Fitting a nanobody to a response regulatory domain

The site on this target, a response regulatory domain-containing protein from Ignavibacteria, mixes oily side chains and tyrosine rings with acidic and basic groups. A binder has to cover the nonpolar surface without stranding charges away from water or a partner. Here the binder is a 113-residue nanobody, numbered sequentially along its chain. All structures, and all verdicts on whether an edit strengthens, weakens or maintains binding, are computed rather than measured.

Target sequence: MKVLIADDNKNVRELIKKILLNAQMKVELLEAIDGEDAISIFQKKRPDLVLMDIVMTPIDGLVATRKIISMNPQAKIIIVSQYPEEEYKREAFACGAIEYFNKENLSAIPSIIKKYIQTQ

Starting nanobody: QVQLQESGGGLVQPGGSLRLSCAASGTTVRNRLLGWYRQAPGKERELVASILSNGRTIYAESVEGRFTISRDNVKNTLYLQMNSLKPEDTAMYYCRDPNDDSWGQGTQVTVSS

In silico complex, binder last:
């Protein structure tokens, strides 16, 4: 079971990895540093779930989400953002994300992953 | 170092138009997620419009159809065209990279009632 963490902030990626390790989650972790990298890794590795930050350069996470979903409609993408604006949240769902998650609550990530991995 | 500088605010009658400019230096506006925010007296700052890295735009419901965000990659400038202005559009307007934790002075837009 593969989870892709796409965020340009190494500290955020390391924190998410630590939280998953402490929750004893047995997952293969992949990392992307921007939206272009996230698209490329998704195509090559086909992760079961993507945790996608919004503000990345050169391709932002909303654009990356729309692109991935257009190529693979069953992709499971969770937006992980520090931005509370409803406009970004609405756009995330319009792009095909399944969840919009606040970075202030990263400790809840294991529960969110379990929800979407075990829905069959 | 990245600097964003707003201009183009002013006093205008209801129904009037203004074009705000945000000149960037130390970076490019090309292929970046950027936004215009506003803060009215006694209210919290709110997103007005955003332009995504691929050029797709999103707007607050209160301004959709009246305001247009755009960028000029040659002039390295972000714009907000504001038409059909209403008194409730009165605010200090800021352009911003959403990653920026600081706010500049902005440009004041005042729509007389």
């Amino acid at each position: 079971m593969k989870v892709l963490i796409a965020d340009d902030n190494k500290n955020v990626r390391e924190l998410i990895k630590k939280i998953l390790l402490n929750a004893q989650m047995k997952v293969e972790l992949l990392e992307a540093i921007d939206g272009e990298d996230a698209i490329s890794i998704f195509q090559k590795k086909r992760p079961d779930l993507v945790l996608m930050d919004i503000v990345m350069t050169p391709i932002d996470g909303l654009v990356a989400t729309r692109k991935i979903i257009s190529m693979n409609p069953q992709a499971k993408i969770i937006i992980v953002s520090q931005y509370p604006e409803e406009e970004y949240k609405r756009e995330a769902f319009a792009c095909g994300a399944i969840e919009y998650f606040n970075k202030e609550n990263l400790s809840a990530i294991p529960s969110i992953i379990k929800k979407y991995i075990q829905t069959q | 170092q990245v600097q964003l500088q707003e201009s183009g605010g002013g006093l205008v009658q209801p129904g009037g138009s203004l074009r705000l400019s945000c000149a960037a230096s130390g970076t490019t506006v090309r292929n970046r997620l950027l936004g215009w925010y506003r803060q009215a007296p006694g209210k919290e700052r709110e997103l007005v419009a955003s332009i995504l890295s691929n050029g797709r735009t999103i707007y607050a419901e209160s301004v959709e159809g009246r305001f247009t965000i755009s960028r000029d990659n040659v002039k390295n400038t972000l714009y907000l065209q504001m038409n059909s202005l209403k008194p409730e559009d009165t605010a200090m307007y800021y352009c911003r990279d959403p990653n920026d934790d600081s706010w500049g002075q902005g440009t004041q837009v005042t729509v007389s009632s």

The nanobody meets the target with its binding loops, CDR1, CDR2 and CDR3, and part of its framework. Each candidate is made from the best design so far and compared with it. Edits are always in the nanobody, and target residues are marked as such.

Q: What does L33->S + S50->N + P98->R do to the starting design?

A: It is expected to hurt greatly. Originally, L33 in CDR1 lies against target D60 and Y88, S50 in CDR2 hydrogen-bonds to that tyrosine, and P98 in CDR3 rests on target V55 and Y83. The candidate has no reliable placement, so its new contacts are unknown. Trading leucine and proline for polar side chains may cost nonpolar contact.

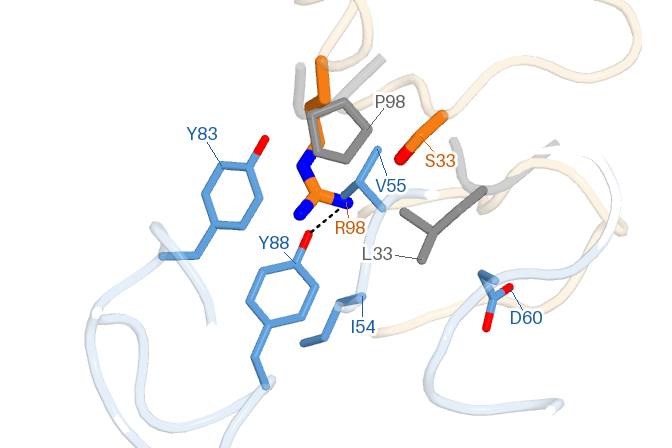
P98->R and L33->S near target V55, D60, Y83 and Y88, with old side chains gray, new ones orange and target residues blue. In every panel, a dashed line is a polar contact in that particular model; the description keeps to bonds found in a majority of the models.

Q: How does R56->L + I58->V + P98->E fare?

A: These edits are also expected to hurt badly, and no dependable complex emerges. In the starting CDR2, R56 forms a salt bridge with target E91, while I58 touches target E87, Y88 and E91. Leucine cannot keep that bridge, valine has less reach, and glutamate brings charge toward target V55. Any of these could contribute.

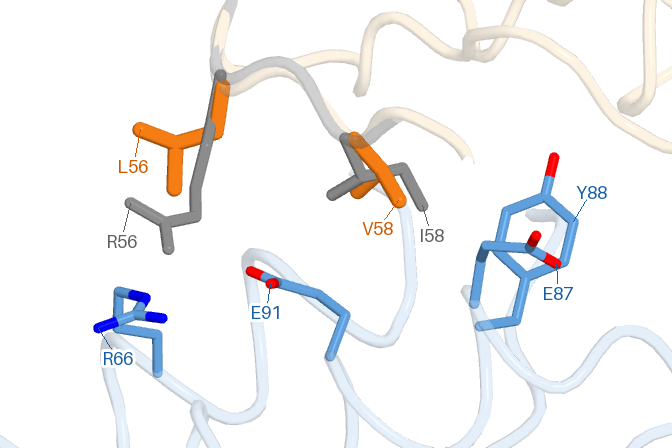
I58->V and R56->L, overlaid on the earlier pose, with target R66, E87, Y88 and E91.

Q: What about S50->Q + R56->N, both in CDR2?

A: Expect the pair to hurt a great deal. The binding position becomes uncertain. Glutamine may be too long to reproduce serine's hydrogen bond to target Y88, and asparagine lacks the charge that pairs arginine with target E91.

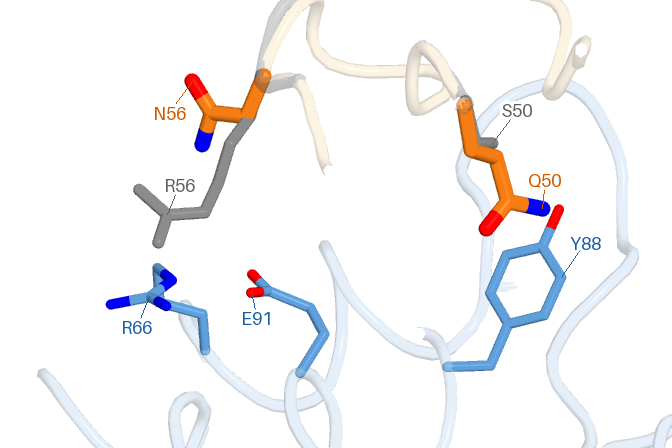
R56->N and S50->Q, placed on the earlier pose, with target R66, Y88 and E91.

Q: What follows from R32->Y + L33->M in CDR1?

A: This candidate is expected to hurt. Y32 settles against target T57, which arginine only grazes, and M33 adds target I54 to leucine's contacts with target D60 and Y88. The added contact does not explain the poorer result.

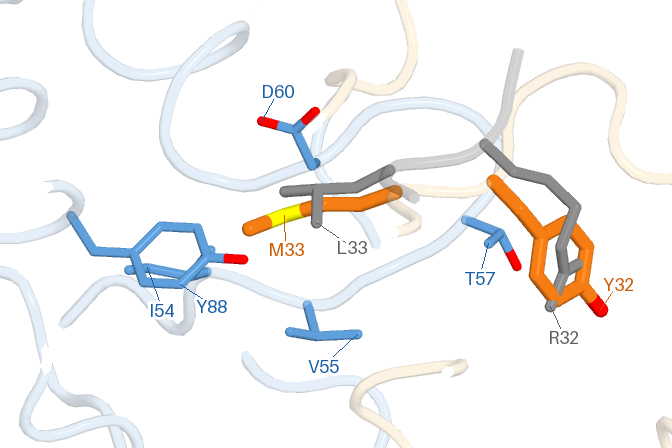
L33->M and R32->Y beside target I54, T57, D60 and Y88.

Q: Does R32->G + L33->F + Y59->L help or hurt?

A: It is expected to hurt. G32 gives up a faint touch on target T57, F33 spreads onto target I54 and V55, and CDR2 position 59 still just brushes target E87. Elsewhere, nanobody N31 reaches target T57 and nanobody R96 gains a salt bridge to target E85, while nanobody L52 leaves target V63. Glycine may loosen the loop, or the larger ring may shift the fit.

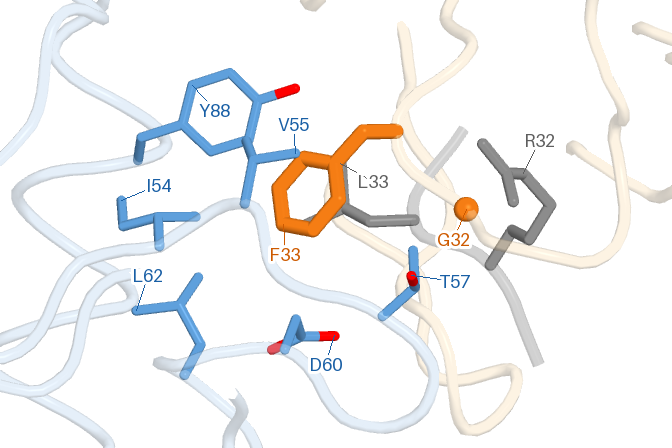
L33->F and R32->G among target I54, V55, T57, D60 and Y88.

Q: What is the effect of L52->H + D97->L?

A: The edits are expected to hurt severely. L52 in CDR2 normally meets the oily target pair L62 and V63, whereas D97 in CDR3 hardly reaches target V55. The more polar histidine may suit that pair poorly, but there is no trustworthy structure to check, and the CDR3 edit could matter too.

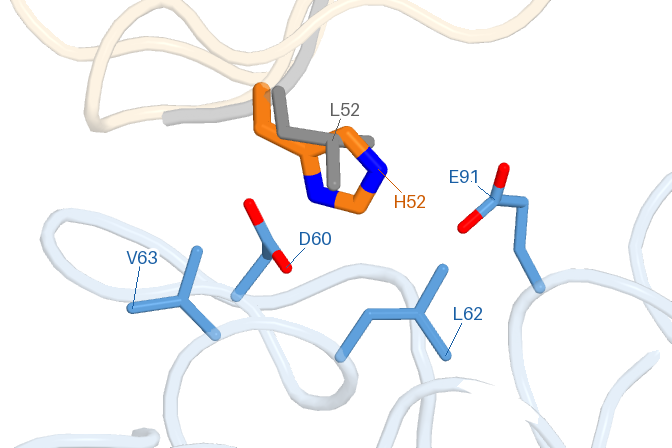
L52->H with target D60, L62, V63 and E91.

Q: How does CDR2 take S50->P + I58->G?

A: This is expected to hurt heavily, leaving no clear binding arrangement. Proline has no hydroxyl to offer target Y88, and glycine removes the side chain lying across target E87, Y88 and E91. Both could also disturb the backbone.

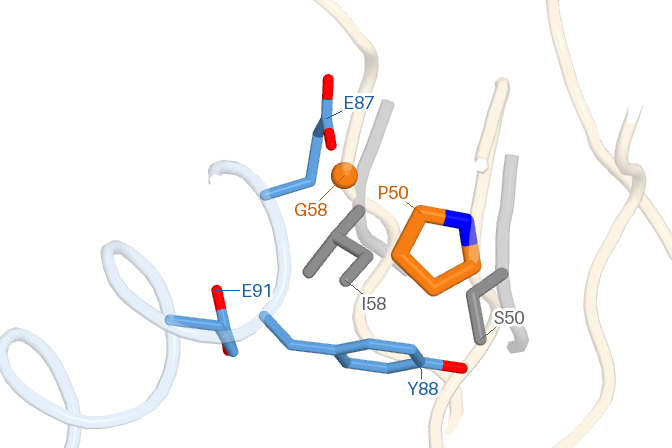
I58->G and S50->P near target E87, Y88 and E91.

Q: What happens with R32->I + P98->K + N99->I?

A: Together they are expected to hurt greatly, so the starting design stays. R32 has little contact to lose, but P98 and N99 both touch target V55 and make backbone hydrogen bonds to target Y83, which the N99 side chain also bonds. The new contacts cannot be assigned. Losing proline's rigidity and asparagine's amide may unsettle CDR3.

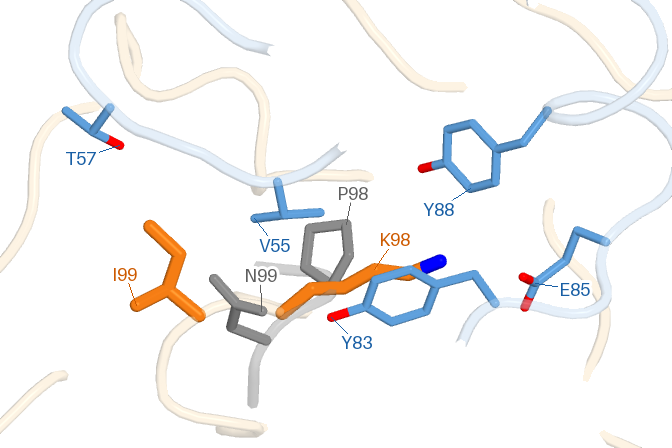
P98->K and N99->I, superimposed on the earlier pose, with target V55, T57 and Y83.

Q: Where does S50->D + N54->E + Y59->T, all in CDR2, lead?

A: It is expected to help, and all three edits carry forward into the best design so far. D50 keeps the hydrogen bond and packing with target Y88, E54 still lies on target V63, and T59 remains at the fringe of target E87. Framework E61 gains a backbone hydrogen bond to target E87, while nanobody L33, L47 and L52 lose contact with target Y88, E87 and V63, respectively. Aspartate may be a better acceptor for the tyrosine hydroxyl, and glutamate may suit the nearby basic target residues R66 and K67, but no edit is tested alone.

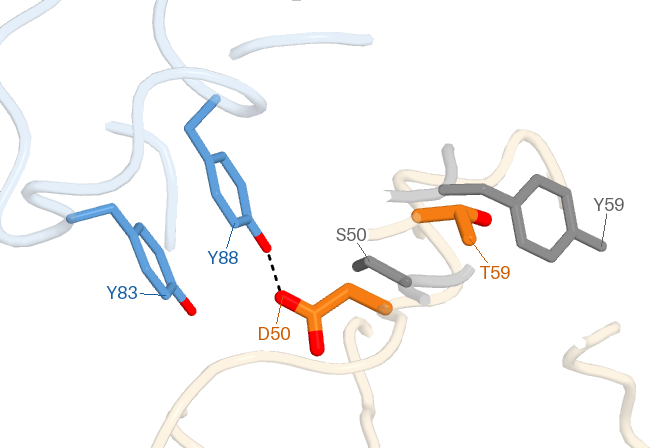
S50->D and Y59->T with target Y83 and Y88.

Q: On this new background, what does R32->I + D50->S + N99->S do?

A: It is expected to hurt by a wide margin. I32 gains packing against target V55 and T57, and S50 still bonds to target Y88, but S99 leaves target V55 and only skims target Y83. Nanobody P98 also loses target V55, and nanobody E61 loses its bond to target E87. Nanobody L33 picks up target I54 and V55, and framework Y37 bonds to target E85. These gains may fail to offset CDR3 coming away from the valine.

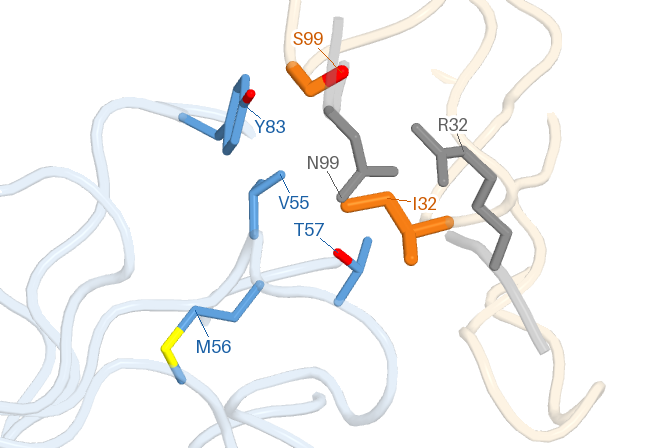
R32->I and N99->S beside target V55, M56, T57 and Y83.

Q: How does D50->S + P98->Y compare?

A: The pair is expected to hurt sharply, and the nanobody cannot be placed with confidence. Serine at 50 can bond to target Y88, as it does at the start, but lacks aspartate's charge. Tyrosine may be too bulky for proline's spot against target V55.

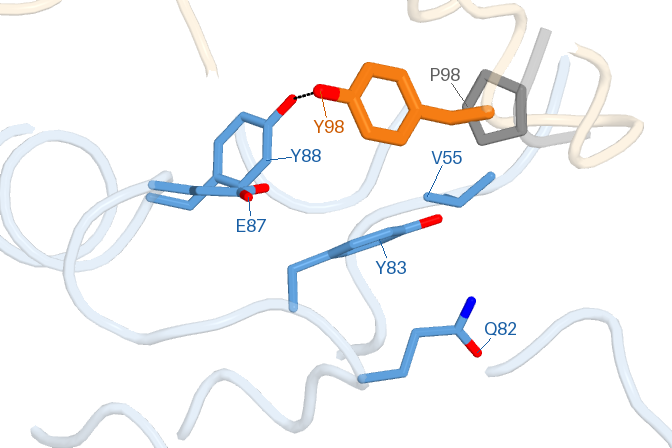
P98->Y near target V55, Q82, Y83 and Y88.

Q: And L52->F + E54->N?

A: This too is expected to hurt badly, with no credible bound geometry. Phenylalanine stays hydrophobic but may not fit where leucine meets target L62. Asparagine restores the original neighbor of target V63, removing a possibly useful negative charge.

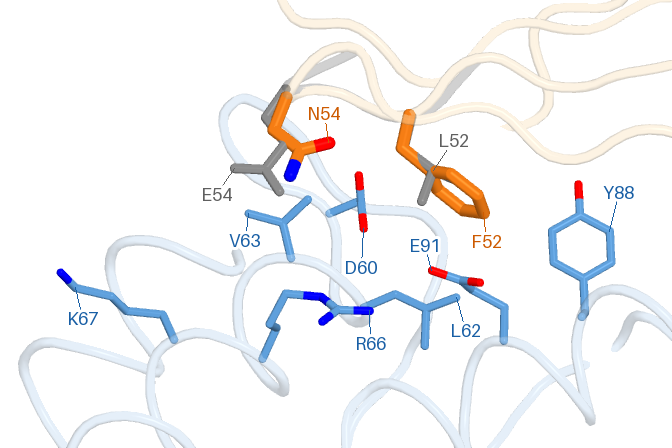
L52->F and E54->N among target L62, V63, R66 and K67.

Q: What comes of R32->Y + E54->D?

A: Expect it to hurt greatly. Beforehand, R32 scarcely meets target T57 and E54 rests on target V63; afterward, the contacts are unresolved. Aspartate keeps the charge on a shorter chain, so reach may matter, although Y32 also appears in an earlier losing candidate.

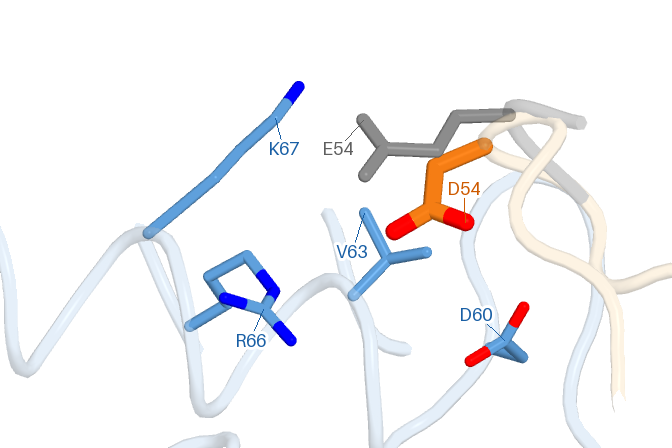
E54->D, overlaid on the earlier pose, with target D60, V63, R66 and K67.

Q: How does D50->V + E54->V + R56->E turn out?

A: These edits are expected to hurt severely and give no convincing complex. The valines remove the side-chain hydrogen bond to target Y88 and the acid beside target V63. R56 sits against the like-charged target R66, so reversing its charge looks attractive, but glutamate could instead repel target E91.

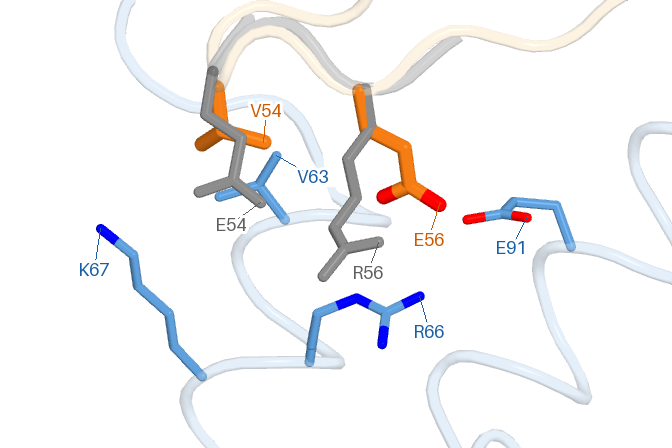
R56->E and E54->V, set on the earlier pose, with target V63, R66, K67 and E91.

Q: What does L52->Y + E54->K + N99->S bring?

A: The combination is expected to hurt heavily. Its placement is doubtful, so only the old contacts offer clues. Tyrosine may crowd target L62, lysine beside target V63 may repel target K67, and serine may be too short to cover target V55.

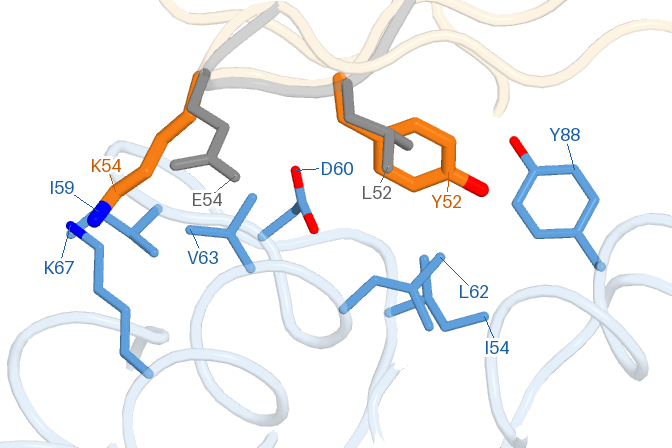
L52->Y and E54->K, superimposed on the earlier pose, with target D60, L62, V63 and K67.

Q: What if the edits are D50->N + N99->Q?

A: Modest as they look, they are expected to hurt a great deal. One neutralizes the partner of target Y88, and the other lengthens the amide touching target V55. No reliable structure results, so whether charge or shape is responsible remains open.

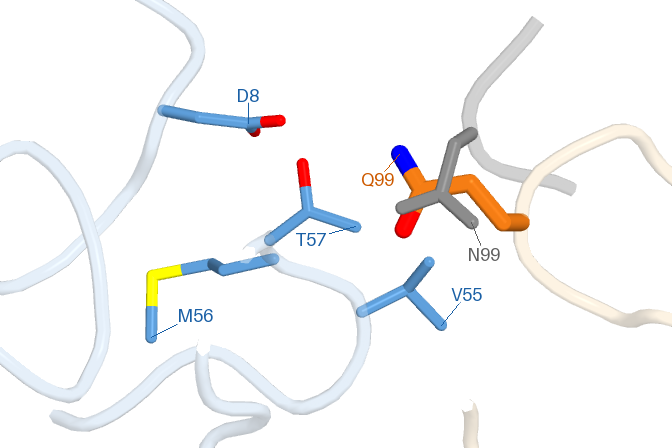
N99->Q near target D8, V55, M56 and T57.

Q: How does CDR2 respond to R56->Y + I58->L + T59->Y?

A: This set is expected to hurt greatly, leaving the binding mode unclear. Y56 removes the positive charge next to target R66, but also any chance of a salt bridge to target E91. Leucine branches differently from isoleucine and may fit less well over target E87, Y88 and E91. T59 has only a marginal contact to lose.

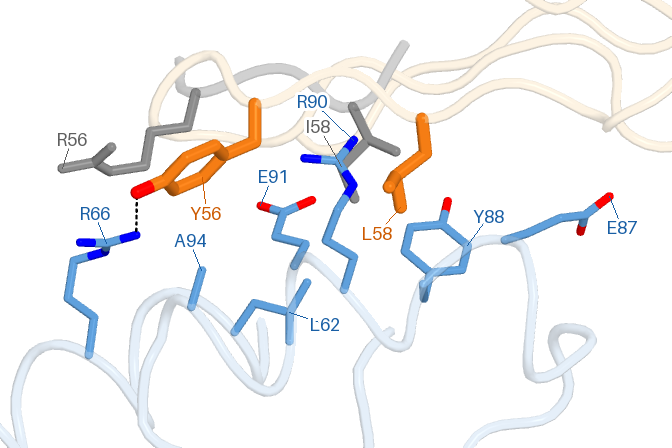
I58->L and R56->Y beside target R66, E87, Y88 and E91.

Q: What is the result of T59->Y + N99->H?

A: It is expected to help, and both edits are kept. The restored Y59, like threonine, only brushes target E87. H99 retains asparagine's contact with target V55 and extends to target T57. Its flat, polar ring plausibly suits that partly oily, partly polar surface, though the two edits are not separated.

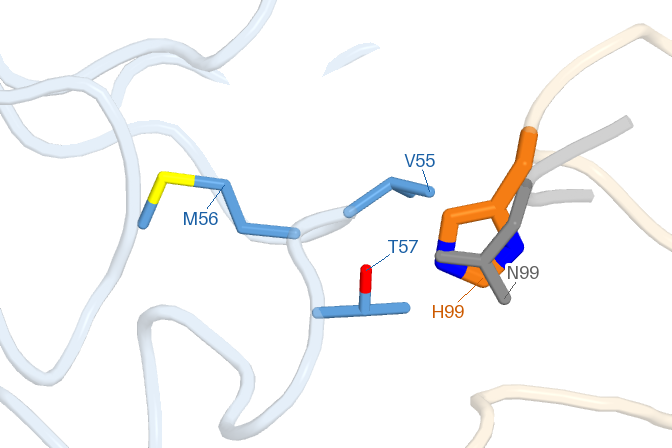
N99->H with target V55, M56 and T57.

That candidate is the best overall. Its net edits, S50->D + N54->E + N99->H, are together expected to help greatly relative to the start, and its interface is predicted with confidence.

Final nanobody: QVQLQESGGGLVQPGGSLRLSCAASGTTVRNRLLGWYRQAPGKERELVADILSEGRTIYAESVEGRFTISRDNVKNTLYLQMNSLKPEDTAMYYCRDPHDDSWGQGTQVTVSS

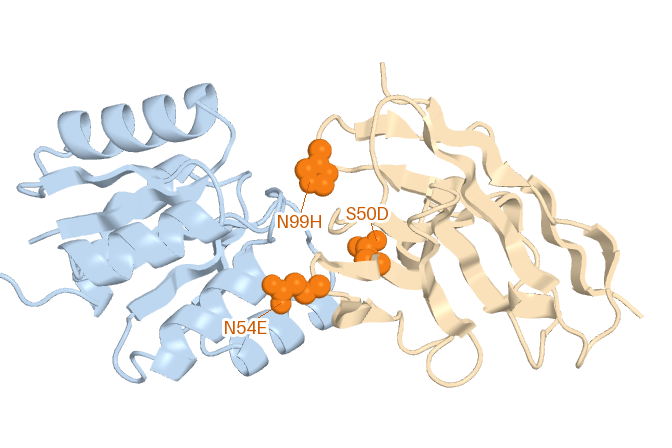
The whole final complex, with the target pale blue, the nanobody pale orange and side chains that differ from the start as orange spheres.

The predictions favor an interface centered on CDR2. A short acid at 50 hydrogen-bonds to target Y88, and a longer acid at 54 lies on target V63 while forming a salt bridge with target K67. L52 covers target L62, I58 spans target E87, Y88 and E91, and R56 pairs with target E91 despite the nearby target R66. S53, never edited, hydrogen-bonds to target D60. In CDR3, the favored residues are a compact proline at 98 on target V55 and a histidine at 99 across target V55 and T57, with R96 bonding to target Q82. Framework L47 rests on target E85 and Y88, and E61 makes a backbone hydrogen bond to target E87.

The predictions disfavor candidates with aromatic rings at 52, without the acids at 50 and 54 once these are in place, or with replacements for R56, I58 or P98. Extra contact from CDR1 positions 32 and 33 comes with no predicted benefit. Because the edits always come in groups, these cautions apply most firmly to the combinations tried.